User: The target is a spore coat protein from Eubacteriales: MFKLYQEDMLSFYFNRSLGLEEVLMKKYDFFKKMIKDPILEDMINDFKKNSKEHIKELNDKMKRLGIQ

The starting nanobody, numbered sequentially along its chain, is: QVQLQESGGGLVQPGGSLRLSCAASGLTVSDYAMGWFRQAPGKEREFVAMISSSVDLTDYADSVKGRFTISRDNGKNTVYLQMDSLKPEDTAVYYCAAQRGLRRAWFFASNYDSWGQGTQVTVSS

This is the structural model for those sequences.
């Protein structure tokens, strides 16, 4: 059924996106240890904040749609 | 061997408080998304709370927001669930669970790979 295929595809992309955001968060933390410039540190913190917001939105969408 | 051991359950009156502990071995709690789930008789396990340090995030089921607080002590490799303002509907077996990283949404029990044995929480007059 087209609906079952769509749910599988959405699950794959949403779960893949969660994994990628986690990898990004770990990379931001690693880069922060190496960077001492306050301007660059603030930029990294902004990237982390945006990534956390995206992670929450992805999880909320999956919960609302009932997608595992 | 991953082992998760819950403790701190018991009988409490409505409005009371309990603190559950989940001691882990065979994994480092700071590397995992750690969750609490609960199961009342005849019902499916439902999500209660999660904590993940890899994304610096906590989340709660709507039914427990403002009453329950999840926390972590990395030195003791332990996760806690502080439960305040307990209600009879909170009566359940509470399970600690672990998912490596955030590969899948954290509110589905099927997405967790490791589970504890559970601890009974009973809220009644």
């Amino acid at each position: 059924m087209f609906k079952l295929y769509q749910e599988d595809m959405l699950s794959f992309y949403f779960n893949r996106s969660l994994g990628l955001e986690e990898v990004l968060m770990k990379k931001y933390d690693f880069f922060k240890k190496m960077i001492k410039d306050p301007i660059l540190e603030d930029m990294i913190n902004d990237f982390k904040k945006n990534s956390k917001e995206h992670i929450k939105e992805l999880n909320d969408k999956m919960k609302r749609l009932g997608i595992q | 061997q991953v082992q998760l051991q819950e403790s701190g359950g018991g009988l409490v009156q409505p409005g009371g408080s309990l603190r559950l502990s989940c001691a882990a071995s065979g994994l480092t709690v700071s590397d995992y998304a750690m969750g609490w789930f609960r199961q009342a008789p005849g019902k499916e396990r439902e999500f209660v709370a999660m904590i993940s340090s890899s994304v610096d995030l906590t989340d709660y089921a709507d039914s427990v927001k403002g009453r329950f607080t999840i926390s972590r002590d990395n030195g003791k490799n332990t996760v806690y669930l502080q439960m305040d303002s307990l209600k009879p509907e909170d009566t359940a077996v509470y399970y600690c669970a672990a998912q490596r990283g955030l590969r899948r949404a954290w509110f589905f029990a099927s997405n967790y790979d490791s589970w504890g044995q559970g601890t009974q929480v009973t809220v009644s007059s």

Reply: Every structure and every effect on binding here is a computational prediction, not a measurement.

User: What happens to affinity when W106R is introduced into the binder?

Reply: Predicted affinity falls. W106, in CDR3, rests against target I55 and N59, with a backbone hydrogen bond to N59. The arginine design has no reliable pose, but a flexible, charged side chain probably replaces that broad ring poorly. W106 stays.

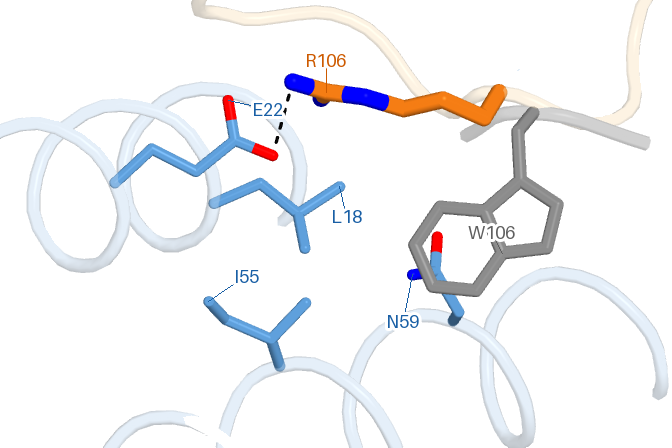
W106R near target L18, E22, I55 and N59, with the old side chain gray, the new one orange and target residues blue. Each close-up shows one of several predicted models, with close polar atoms joined by dashes; the text follows the consensus of the predictions, so the two can differ.

User: Do L102I and F107W together disrupt association with the target?

Reply: Yes, association is predicted to suffer. In the starting CDR3, L102 makes backbone hydrogen bonds to target G19 and E22, while F107 lies against target N59, M62 and K63. The new contacts are uncertain, and neither edit can be blamed alone. Both are dropped.

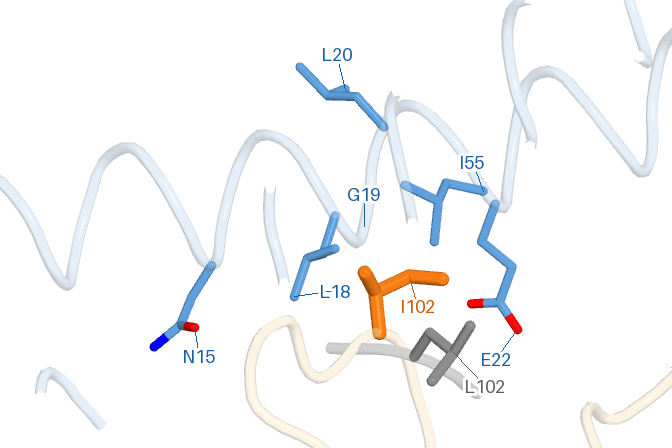
L102I laid onto the earlier design's pose, with target N15, L18, G19, L20, E22 and I55.

User: Is the D56Y design a stronger or weaker binder than the best design so far?

Reply: A stronger one, as modelled. In CDR2, D56 forms a salt bridge with target K52. Tyrosine gives that up but keeps the backbone hydrogen bond to K52, touches target M25, D29, K48 and K52, and hydrogen-bonds to D29. Binder L57 also gains contact with target I55. The wider coverage seems to outweigh the lost charge pair, and D56Y is carried forward.

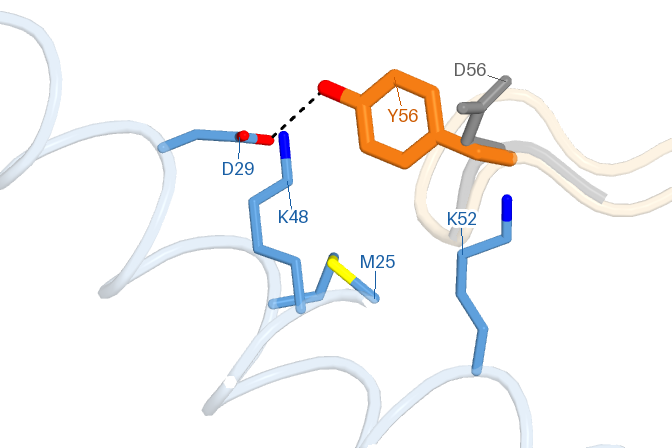
D56Y with target M25, D29, K48 and K52.

User: Where does Y56I stand relative to the best design so far?

Reply: Far behind in predicted binding, with no dependable pose. Isoleucine offers neither tyrosine's hydrogen bond to target D29 nor aspartate's salt bridge to K52, which suggests that hydrophobicity alone is insufficient here. Y56 stays.

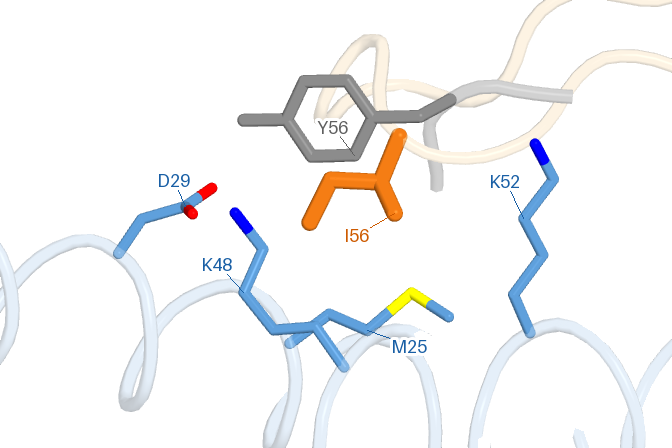
Y56I with target M25, D29, K48 and K52.

User: Does A105Y compromise recognition of the target?

Reply: Yes, predicted recognition is severely compromised. A105 in CDR3 sits against target M62 and makes a backbone hydrogen bond to N15. The tyrosine design cannot be placed with confidence, perhaps because a ring crowds a space suited to a methyl group. A105 is kept.

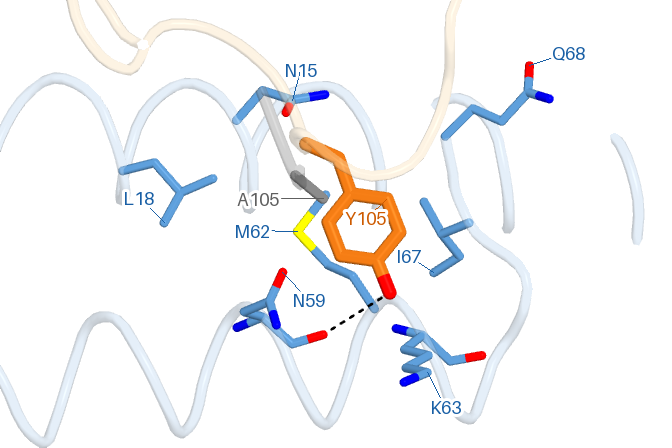
A105Y with target N15, L18, N59, M62, K63, I67 and Q68.

User: What does L57S do to affinity?

Reply: Affinity is expected to fall. L57 in CDR2 leans on target K52 and I55. No clear pose emerges with serine, which is probably too short and polar to supply that nonpolar contact. Leucine remains.

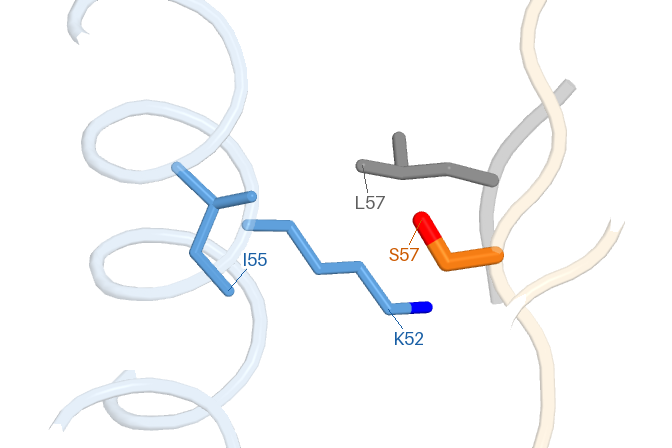
L57S with target K52 and I55.

User: Does R104Y disrupt association?

Reply: Yes, modelled association is badly disrupted. R104 in CDR3 lies against target N15, and the tyrosine design has no trustworthy pose. That modest contact does not explain so large a loss. R104 stays.

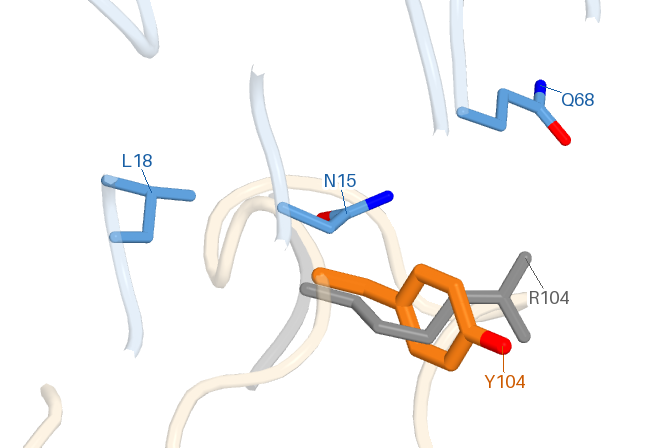
R104Y with target N15, L18 and Q68.

User: Does S54T make a stronger binder or a weaker one?

Reply: Neither; it is predicted to bind about equally. At this CDR2 position, both hydroxyl-bearing residues touch target E22 and hydrogen-bond to it. Threonine also reaches target K26, without evident benefit, so S54 is retained.

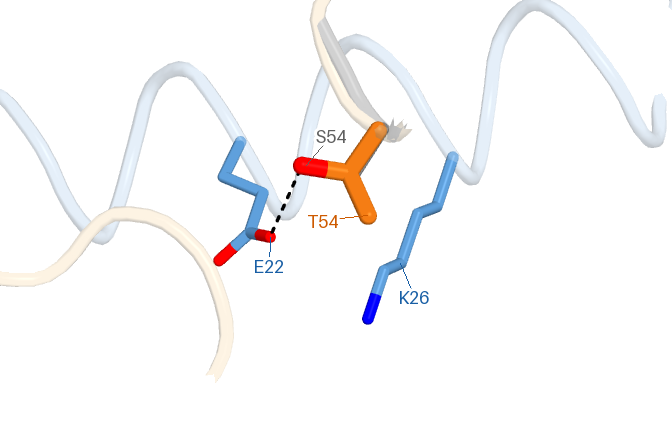
S54T with target E22 and K26.

User: Where does a design with F107Y and F108S stand?

Reply: Ahead of the best design so far in predicted binding. Beforehand, CDR3's F107 touches target K63, while F108 spreads over M62, K63, G66, I67 and Q68. Y107 now lies against target M62 and K63, hydrogen-bonds to the backbone of M62 and I67, and makes a backbone hydrogen bond to N59. S108 touches only target Q68, and binder L57 loses contact with target K52.

The smaller serine may make room for tyrosine's hydroxyl to reach the target backbone, though the edits' separate effects are unknown. Both are carried forward.

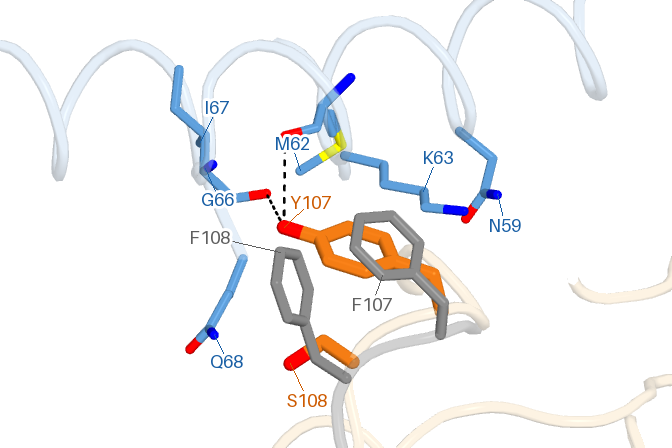
F107Y and F108S with target N59, M62, K63, G66, I67 and Q68.

User: Does W106S compromise recognition?

Reply: Yes, computed recognition drops sharply. W106 covers target I55, K56 and N59, and the serine design has no reliable pose. As with arginine, losing the large aromatic face is the likely cause. W106 stays.

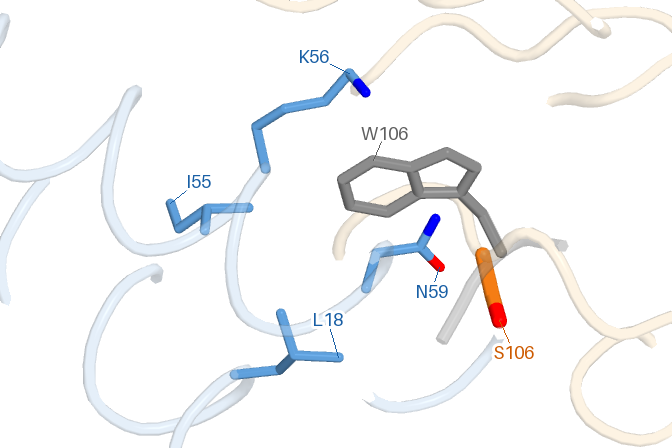
W106S laid onto the earlier design's pose, with target L18, I55, K56 and N59.

User: What happens to affinity with R103I?

Reply: Predicted affinity rises greatly. R103 in CDR3 only grazes target N15, L18 and G19. Isoleucine settles against target L18 and E22, with a backbone-to-backbone hydrogen bond to G19 and a backbone hydrogen bond to E22. A compact nonpolar side chain plausibly seats the loop better on this helix.

Other binder residues adjust: L57 gains target K52 and K56, and L102 comes to rest on G19 but loses its bond to E22. Binder V55 and Y56 give up packing against target M25 and K52, respectively. R103I is carried forward.

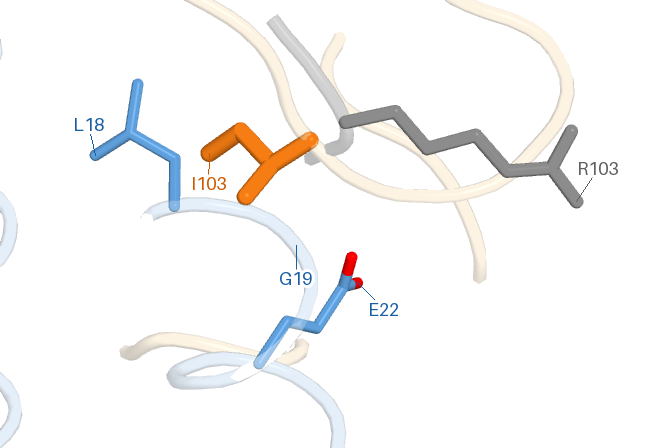
R103I with target L18, G19 and E22.

User: Do S54R and L102Y disrupt association?

Reply: Yes, the pair is predicted to weaken it. Binder R54 loses serine's hydrogen bond to target E22 and brings a positive charge near target K26. Binder Y102 keeps leucine's contacts with target G19 and V23 but loses E22. Elsewhere, binder Y107 gains a hydrogen bond to the target K63 backbone, and binder L57 loses target K56. Repulsion and the lost E22 contacts could both contribute. Neither edit is kept.

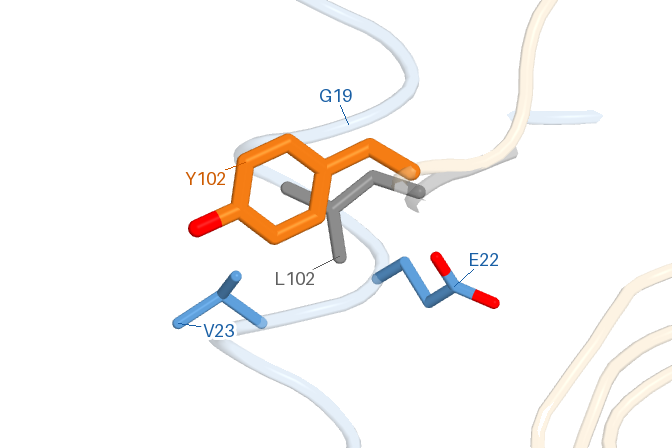
L102Y with target G19, E22 and V23.

User: Is the D31L design stronger or weaker?

Reply: Neither; its modelled binding is about the same. Aspartate and leucine both merely brush target E22, so this CDR1 position seems too peripheral for the swap to matter. D31 remains.

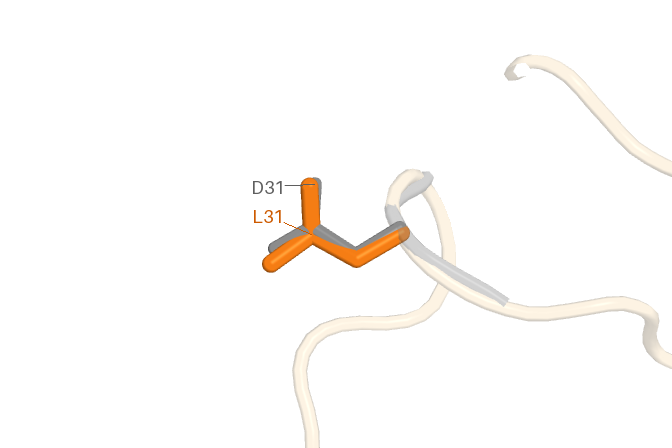
D31L, with no target residue close enough to be drawn.

User: Where does W106Y stand against the best design so far?

Reply: Far behind in expected binding. Tryptophan spans target I55, K56 and N59, while the tyrosine design's placement is uncertain. Since arginine and serine also lose ground, the site appears to need tryptophan's particular size and shape. W106 is kept.

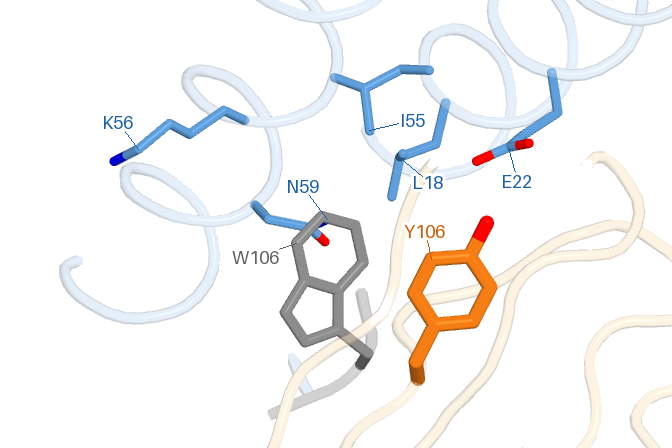
W106Y with target L18, E22, I55, K56 and N59.

User: Do D59Q and I103H compromise recognition?

Reply: Yes, heavily, according to the prediction. Binder D59 in CDR2 forms a salt bridge with target K56, although it also sits near the like-charged target D60. Glutamine removes that charge, while histidine puts a polar ring where binder I103 meets target L18 and E22. No convincing pose results, and either edit could be responsible. Both are dropped.

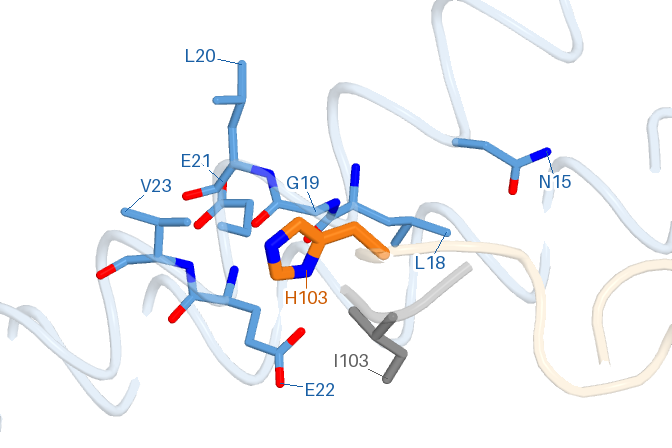
I103H laid onto the earlier design's pose, with target N15, L18, G19, L20, E21, E22 and V23.

User: What happens to affinity with L102W and S110Q?

Reply: Predicted affinity holds about steady. In CDR3, W102 keeps target G19 and V23 and adds R16 and L20, but loses E22. Binder Q110 touches target Q68 without serine's hydrogen bond. Gains and losses may cancel, and neither edit is adopted.

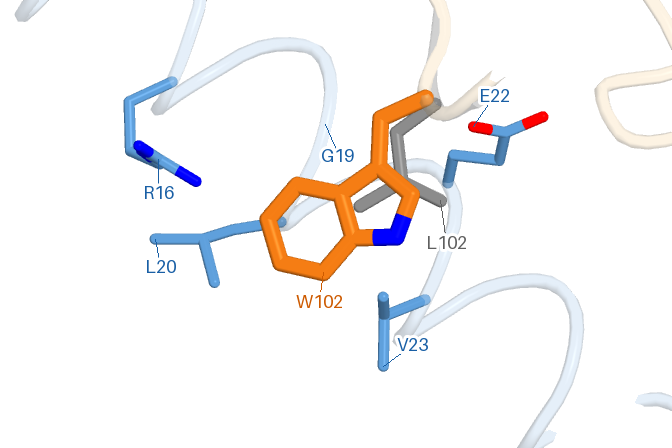
L102W with target R16, G19, L20, E22 and V23.

User: Does L57D disrupt association?

Reply: Yes, predicted association is strongly disrupted. Binder L57 lies across target K52, I55 and K56, whereas aspartate makes no lasting contact. Binder S54 also stops packing against target E22, and binder Y56 loses target M25 and its hydrogen bond to D29. Together with L57S, this suggests that the patch favors a nonpolar partner despite its lysines, whose long carbon stems can support leucine. L57 stays.

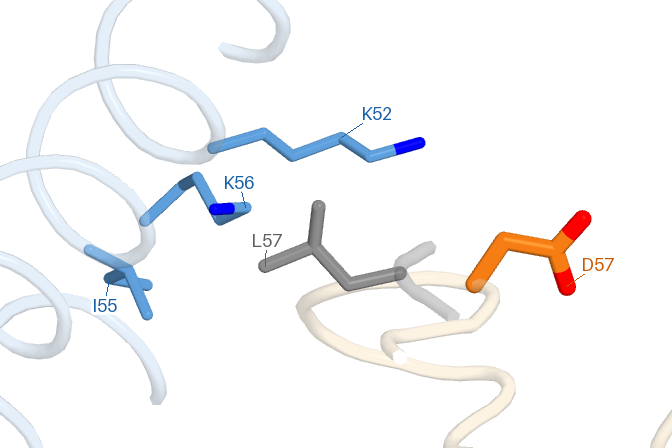
L57D with target K52, I55 and K56.

User: Which design is best overall?

Reply: The one carrying D56Y, R103I, F107Y and F108S. It is predicted to bind far better than the start, with a confidently modelled interface.

Its sequence is: QVQLQESGGGLVQPGGSLRLSCAASGLTVSDYAMGWFRQAPGKEREFVAMISSSVYLTDYADSVKGRFTISRDNGKNTVYLQMDSLKPEDTAVYYCAAQRGLIRAWYSASNYDSWGQGTQVTVSS

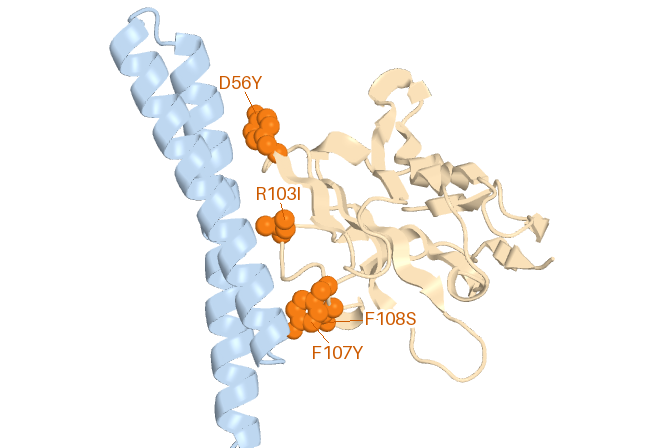
The whole final complex, with the target pale blue, the binder pale orange and the side chains that differ from the start as orange spheres.

User: What does this target want from a binder?

Reply: The predictions favor an interface carried by CDR2 and CDR3. In CDR2, they favor tyrosine at 56, reaching target M25, D29 and K48, and nonpolar leucine at 57 against target I55 and the neighboring lysines. A small hydroxyl-bearing residue at 54 suits target E22. Binder D59 pairs with target K56, though its own contribution is not isolated.

In CDR3, they favor isoleucine at 103 against target L18, arginine at 104, a small alanine at 105 and tryptophan at 106 over target I55, K56 and N59. Binder Y107 and S108 are favored as a pair, hydrogen-bonding to the target's backbone and Q68.

The predictions argue against replacing binder W106, even with tyrosine, and against tyrosine at 104 or 105, isoleucine at 56, and serine or aspartate at 57. Positive charge near target K26 and histidine at binder 103 also look unfavorable, although that evidence comes only from paired edits.